Researcher: The target is a response regulator receiver from Saccharophagus degradans: MSVDKRFVVLIVDDDADDVFLARAAAQQAGIPVELISVENGDELYGFLNQKGRYAGVRRPDLILLDLNMPVIDGRQVLQELKQPDGEFRSIPIVVHTTSGSPDDVKFCYEAGANSYLVKSADFNQLKSAMDNLLKYWFVTVYHP

The starting binder is a nanobody: EVQLVESGGGLVQAGGSLRLSCVASGIDYDLYSMAWYRQPPGNERDWVATIQGGSTAYADSVKGRFTVSRDNAKNTLYLQMNSLEPEDTATYYCWDYAREIWGQGTLVTVSS

Where does it sit?

Modeller: It covers the target's strand around Glu34 to Ser37, the loop from Arg53 to Arg58, and Asp4 and Arg6 near the N terminus. Binder Asp30 forms a salt bridge with target Arg6, binder Tyr32 and Ser33 meet target Glu34, and binder Tyr97 lies against target Ile36, Tyr54 and Val57. Numbering is sequential along each chain, with no antibody scheme. All structures and outcomes here are computed, and none has been checked by experiment.

Researcher: What does Gly53Ser do in the binder's CDR2?

Modeller: Predicted affinity rises. Glycine only grazes target Asp4, whereas serine hydrogen-bonds to target Arg58 and the Arg6 backbone, plausibly tying CDR2 to both loops, though hydrogen bonds elsewhere also shift. This candidate becomes the current lead.

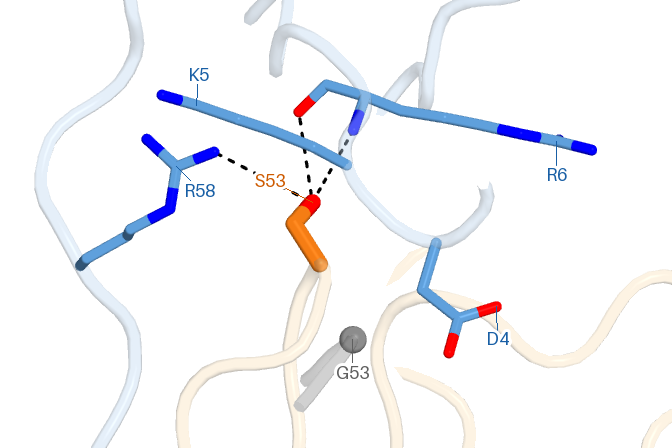
Gly53Ser, with the old residue gray, the new one orange, and target Asp4, Arg6 and Arg58 blue. Dashes in these pictures mark polar contacts in a single prediction; only those that persist from model to model count as bonds in the text.

Researcher: And Gln52Leu in CDR2 with Tyr97Phe in CDR3?

Modeller: Predicted affinity falls sharply, and no reliable pose emerges. Binder Gln52 and Tyr97 hydrogen-bond to the target backbone at Arg58 and Ala55, respectively. Both replacements remove polar groups, which may explain the loss, but their effects cannot be separated.

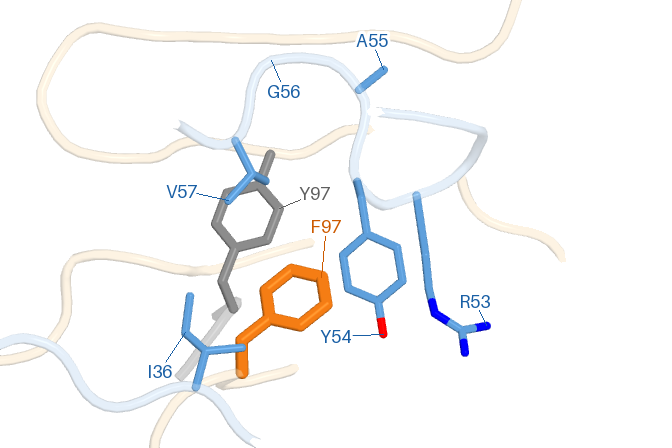
Tyr97Phe beside target Ile36, Tyr54, Ala55 and Val57.

Researcher: What about Leu31Ile in CDR1 with Tyr97Val?

Modeller: With this pair, predicted affinity rises. Binder position 31 makes no lasting contact either way. Valine keeps only tyrosine's packing against target Val57, while binder Ser33 gains hydrogen bonds to target Glu34, and framework Trp47 to the target's Ala55 backbone. A smaller residue may let its neighbours settle, though neither change is isolated. Both join the current lead.

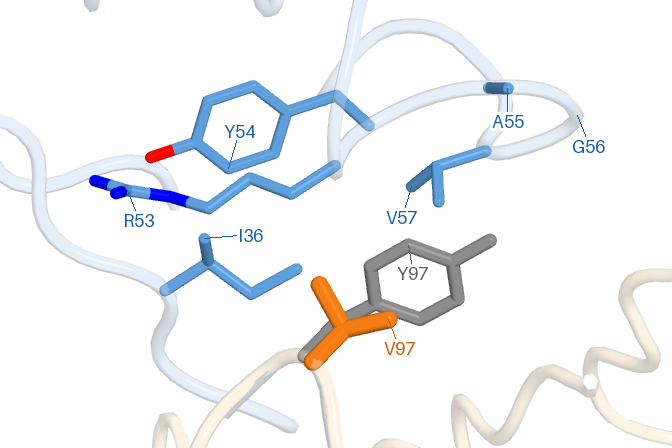
Tyr97Val beside target Ile36, Tyr54 and Val57.

Researcher: How do Asp28Phe in CDR1 and Thr50Leu in CDR2 fare?

Modeller: There is a large fall in predicted affinity, with the binder's placement left uncertain. Binder Asp28 has no steady partner, but Thr50 hydrogen-bonds to the target's Ala55 backbone and rests against its Gly56 and Val57. Leucine is bulkier and lacks the hydroxyl, making it the likelier suspect.

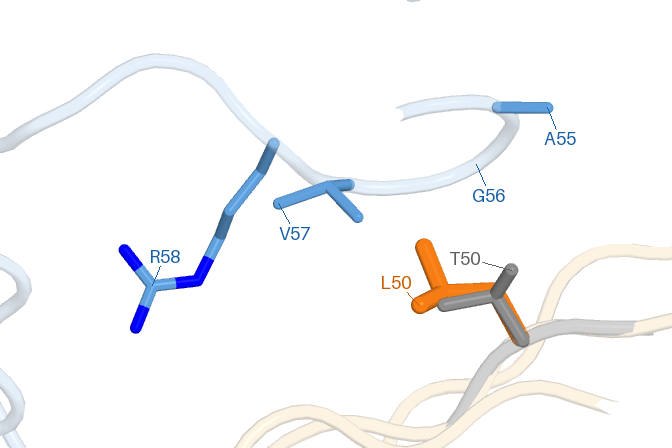
Thr50Leu, overlaid on the earlier pose, near target Ala55, Gly56 and Val57.

Researcher: And Ala57Ser in CDR2 with Val97Trp?

Modeller: Predicted affinity falls steeply. In the current lead, Ala57 brushes target Gly56 and Val97 meets target Val57. Tryptophan may fit poorly there, but tyrosine is accommodated, and without a trustworthy pose the cause stays open.

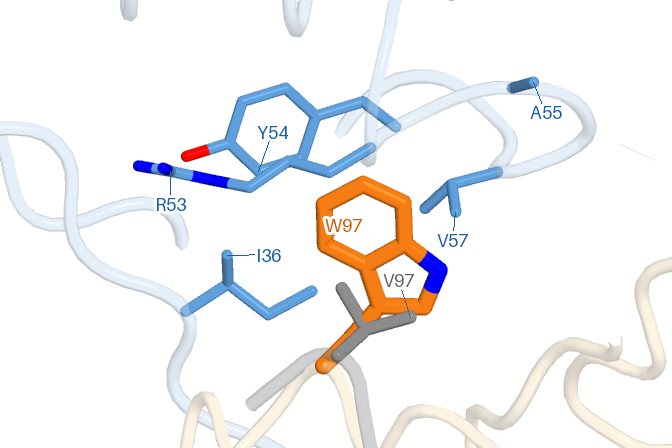
Val97Trp, overlaid on the earlier pose, near target Ile36, Tyr54 and Val57.

Researcher: What comes of Asp30Trp in CDR1 with Ala57Leu?

Modeller: Predicted affinity falls a long way, and the complex cannot be modelled confidently. Tryptophan cannot keep aspartate's salt bridge to target Arg6, while leucine adds bulk beside target Gly56. Either could contribute.

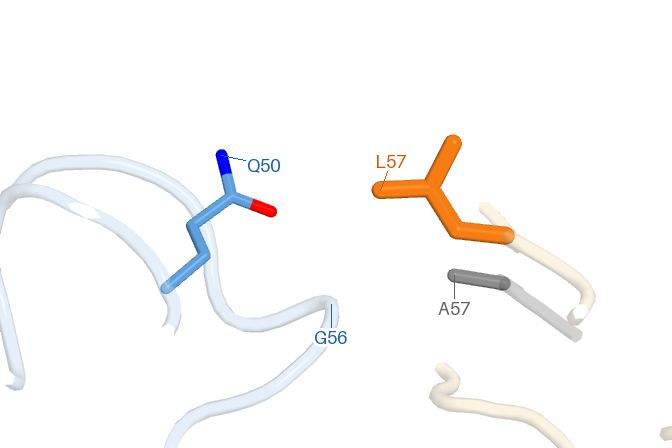
Ala57Leu near target Gln50 and Gly56.

Researcher: What about Tyr32Glu in CDR1 with Ala98Asp in CDR3?

Modeller: This candidate's predicted affinity falls heavily, leaving no dependable pose. Both original residues lie against target Glu34, and the tyrosine also engages target Arg6. Two new carboxylates beside a glutamate would plausibly be repelled.

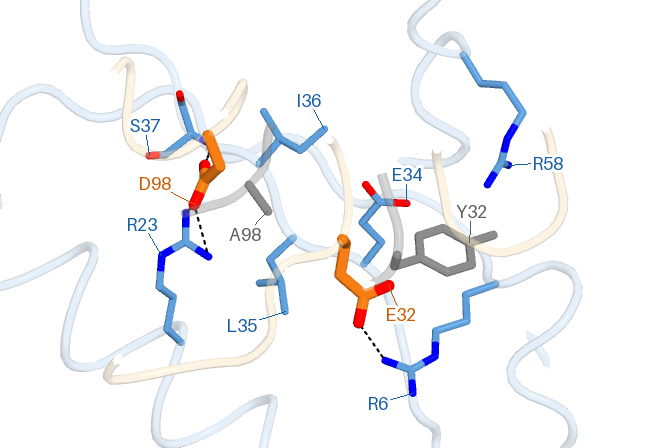
Tyr32Glu and Ala98Asp around target Arg6, Arg23 and Glu34.

Researcher: And Tyr32His with Gln52Asn?

Modeller: Predicted affinity falls sharply, and the pose is unresolved. Histidine offers less surface than tyrosine to target Arg6 and Glu34. Asparagine, a carbon shorter than glutamine, may miss the target's Arg58 backbone. Similar chemistry does not guarantee the same reach.

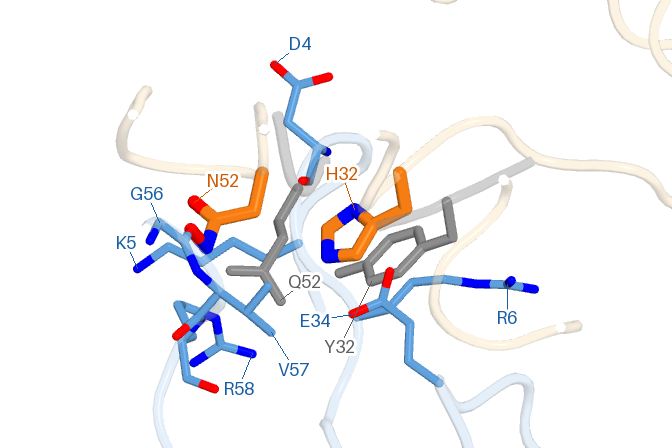
Tyr32His and Gln52Asn near target Arg6, Glu34, Val57 and Arg58.

Researcher: How about Ala57Asn with Glu100Lys in CDR3?

Modeller: Here predicted affinity rises. Both old residues only skim the target. Asparagine now rests on target Gly56 and hydrogen-bonds to its backbone, while lysine bonds to the target's Ser37 backbone and forms a salt bridge with its Glu43. Binder Tyr29 also gains packing against target Arg23. Either change could carry the gain, and both enter the current lead.

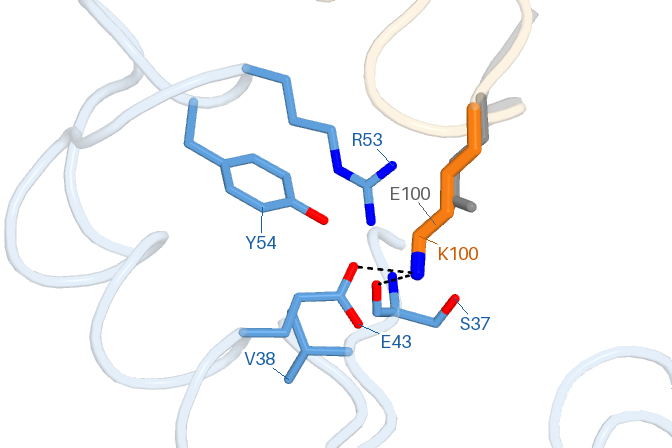
Glu100Lys beside target Ser37, Glu43 and Tyr54.

Researcher: What do Ser33Gln in CDR1 and Val97Leu do?

Modeller: They bring a large fall in predicted affinity. Glutamine still hydrogen-bonds to target Glu34, but serine's backbone bond to it is gone. Binder Val97 touches target Ile36, Tyr54 and Val57 in the current lead, and leucine keeps only the last. Binder Tyr32 also loses its bond to target Arg6, suggesting a wider shift.

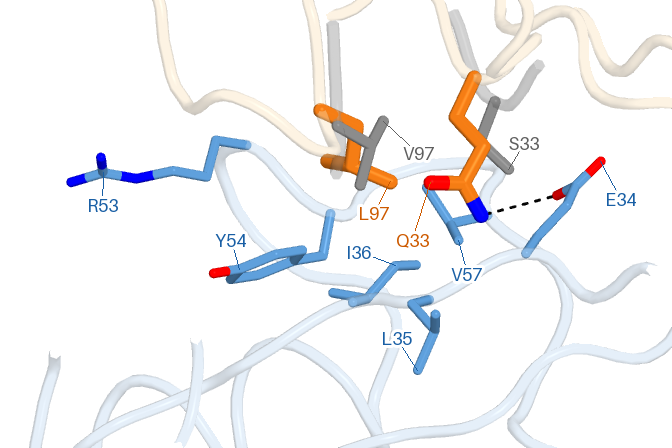
Ser33Gln and Val97Leu near target Glu34, Ile36, Tyr54 and Val57.

Researcher: And Ser33Thr with Thr50Asn?

Modeller: Predicted affinity falls far below the current lead's. Threonine retains the bonds to target Glu34, and asparagine bonds to the target backbone at Gly56 as well as Ala55. Some packing goes, including binder Tyr29 against target Arg23, but the contacts do not explain so large a drop.

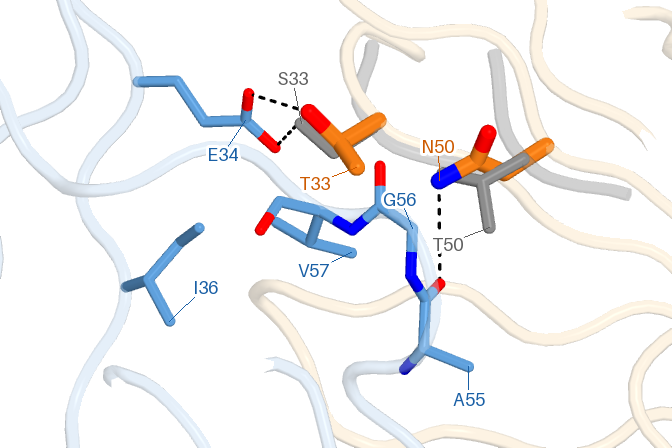
Ser33Thr and Thr50Asn near target Glu34, Ala55 and Gly56.

Researcher: What about Ser33Lys alone?

Modeller: Predicted affinity falls steeply, with no convincing placement. Lysine might seem a natural partner for target Glu34, but serine already holds that residue through both backbone and side chain. A long side chain probably cannot fit that close arrangement.

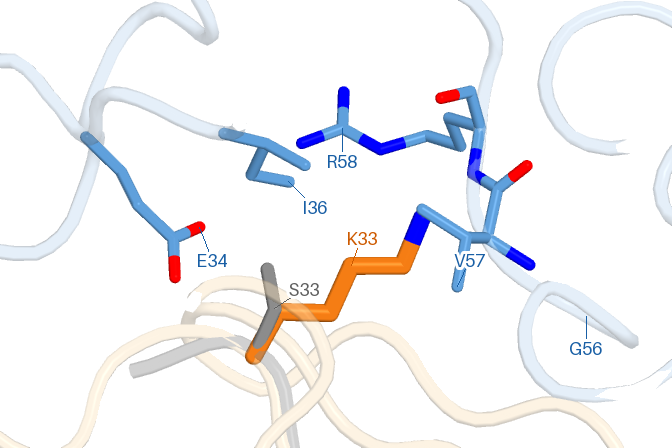
Ser33Lys, overlaid on the earlier pose, near target Glu34, Ile36 and Val57.

Researcher: How does Asn57Tyr with Val97Leu compare?

Modeller: Its predicted affinity falls greatly, and the pose is uncertain. The changes replace the amide at target Gly56 and the valine against target Ile36, Tyr54 and Val57. Both candidates containing Leu97 fare poorly, but each carries another change, so leucine's share is unknown.

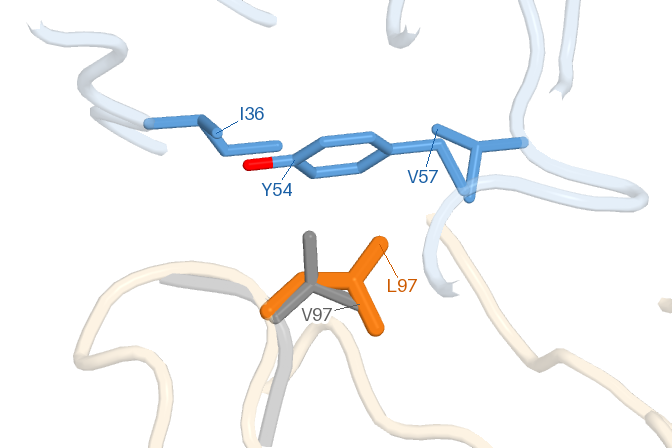
Val97Leu beside target Ile36, Tyr54 and Val57.

Researcher: And Gln52Pro with Ser53Arg?

Modeller: A sharp fall in predicted affinity follows. In the current lead, Gln52 bonds to the target backbone at Arg58, and Ser53 now does so at Asp4. Proline and arginine merely rest against those residues, suggesting that contact alone does not replace the hydrogen bonds.

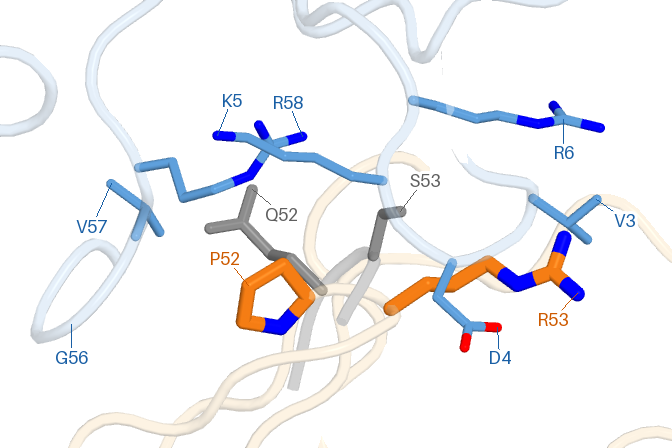
Gln52Pro and Ser53Arg near target Asp4, Arg6 and Arg58.

Researcher: What does Lys100Arg do?

Modeller: Predicted affinity falls, though less drastically. Arginine keeps the bond to the target's Ser37 backbone and the bridge to its Glu43, and adds a bridge to its Glu39. These contacts do not account for the decline, but they show that an extra salt bridge need not help.

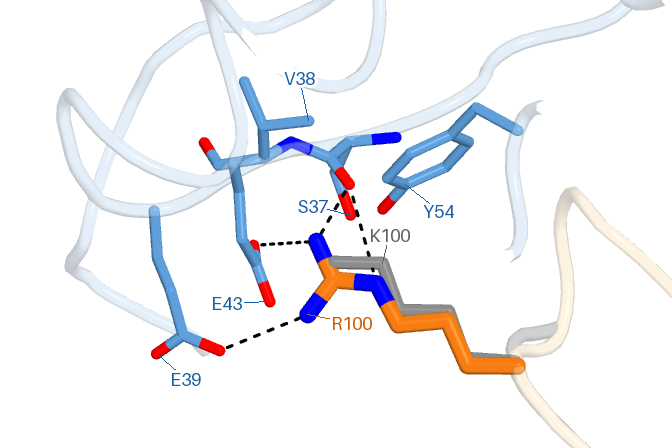
Lys100Arg beside target Ser37, Glu39 and Glu43.

Researcher: And Tyr32Glu by itself?

Modeller: Predicted affinity falls heavily. Glutamate loses tyrosine's packing and backbone hydrogen bond at target Arg6, and puts a negative charge beside target Glu34. This change is therefore damaging even without Ala98Asp, probably through both lost contact and repulsion.

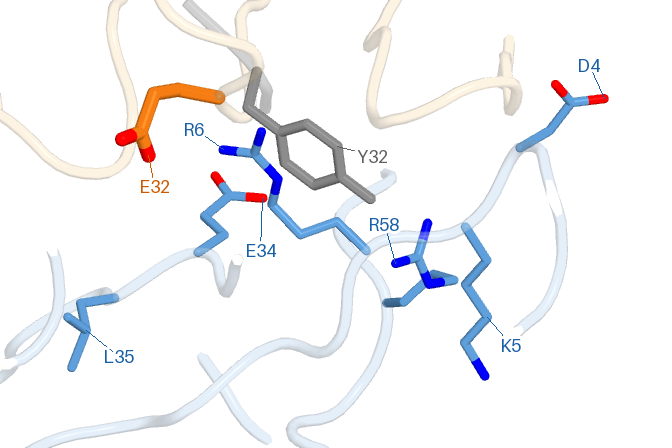
Tyr32Glu near target Arg6 and Glu34.

Researcher: What about Tyr29Asp in CDR1 with Lys100Glu?

Modeller: The fall in predicted affinity is large. Binder Tyr29 hydrogen-bonds to target Arg23 and lies against it and Gln27 on a helix; aspartate pairs with target Arg6 instead. Glutamate loses the bridge to target Glu43 and hardly reaches target Ser37. The new salt bridge apparently cannot offset those losses.

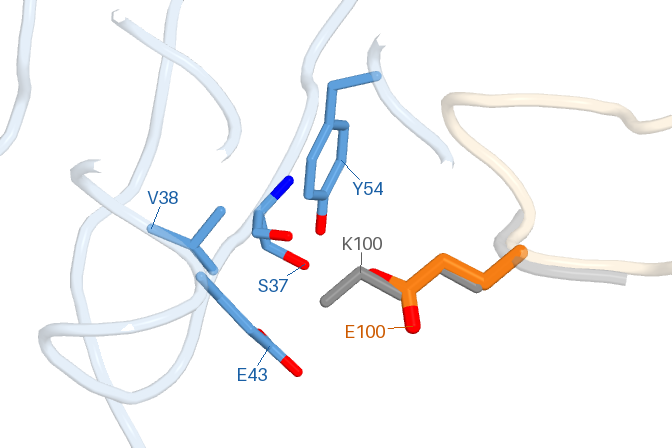
Lys100Glu beside target Ser37 and Glu43.

Researcher: And Tyr29Ser with Tyr32Ser?

Modeller: Predicted affinity falls sharply. Binder Ser29 loses hold of the target helix, while Ser32 still touches target Glu34 but gives up target Arg6. Serine keeps a hydroxyl, so the missing reach and surface of the rings are the likely cause, though neither position is isolated.

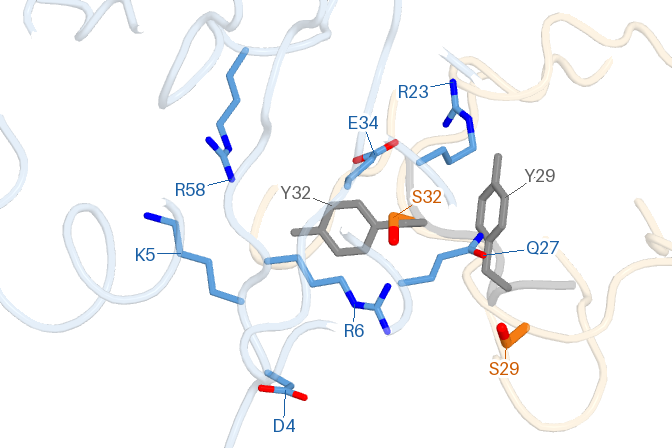
Tyr29Ser and Tyr32Ser near target Arg6, Arg23, Gln27 and Glu34.

Researcher: Which design comes out best overall?

Modeller: The one carrying Leu31Ile, Gly53Ser, Ala57Asn, Tyr97Val and Glu100Lys. Its predicted affinity is far above the starting design's, and its interface is modelled with confidence.

Its sequence is: EVQLVESGGGLVQAGGSLRLSCVASGIDYDIYSMAWYRQPPGNERDWVATIQSGSTNYADSVKGRFTVSRDNAKNTLYLQMNSLEPEDTATYYCWDVARKIWGQGTLVTVSS

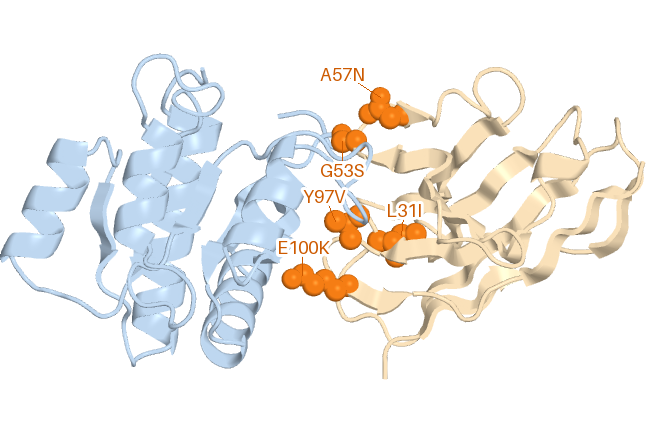
The whole final complex, with the target pale blue, the binder pale orange and side chains that differ from the start as orange spheres.

Researcher: So what does this target want from a binder?

Modeller: The predictions favor polar groups that reach the target's loop backbone. Binder Thr50, Gln52, Ser53 and Asn57 supply these in CDR2, with Ser53 the only gain traced to a single change. Binder Tyr37, Trp47, Trp95 and Trp102 also line the target loop around Arg53, though no candidate varies them.

In CDR1, they favor Tyr29 against the target helix, acidic Asp30 and aromatic Tyr32 at target Arg6, and small Ser33 at target Glu34. In CDR3, they favor compact Val97 on the target's hydrophobic patch of Ile36, Tyr54 and Val57, and Lys100, in preference to arginine, near target Glu43.

The clearest things to avoid in the binder are glutamate at 32 and lysine at 33. Paired changes also argue, less certainly, against removing CDR2's hydrogen-bonding groups, shrinking the CDR1 tyrosines or enlarging Val97.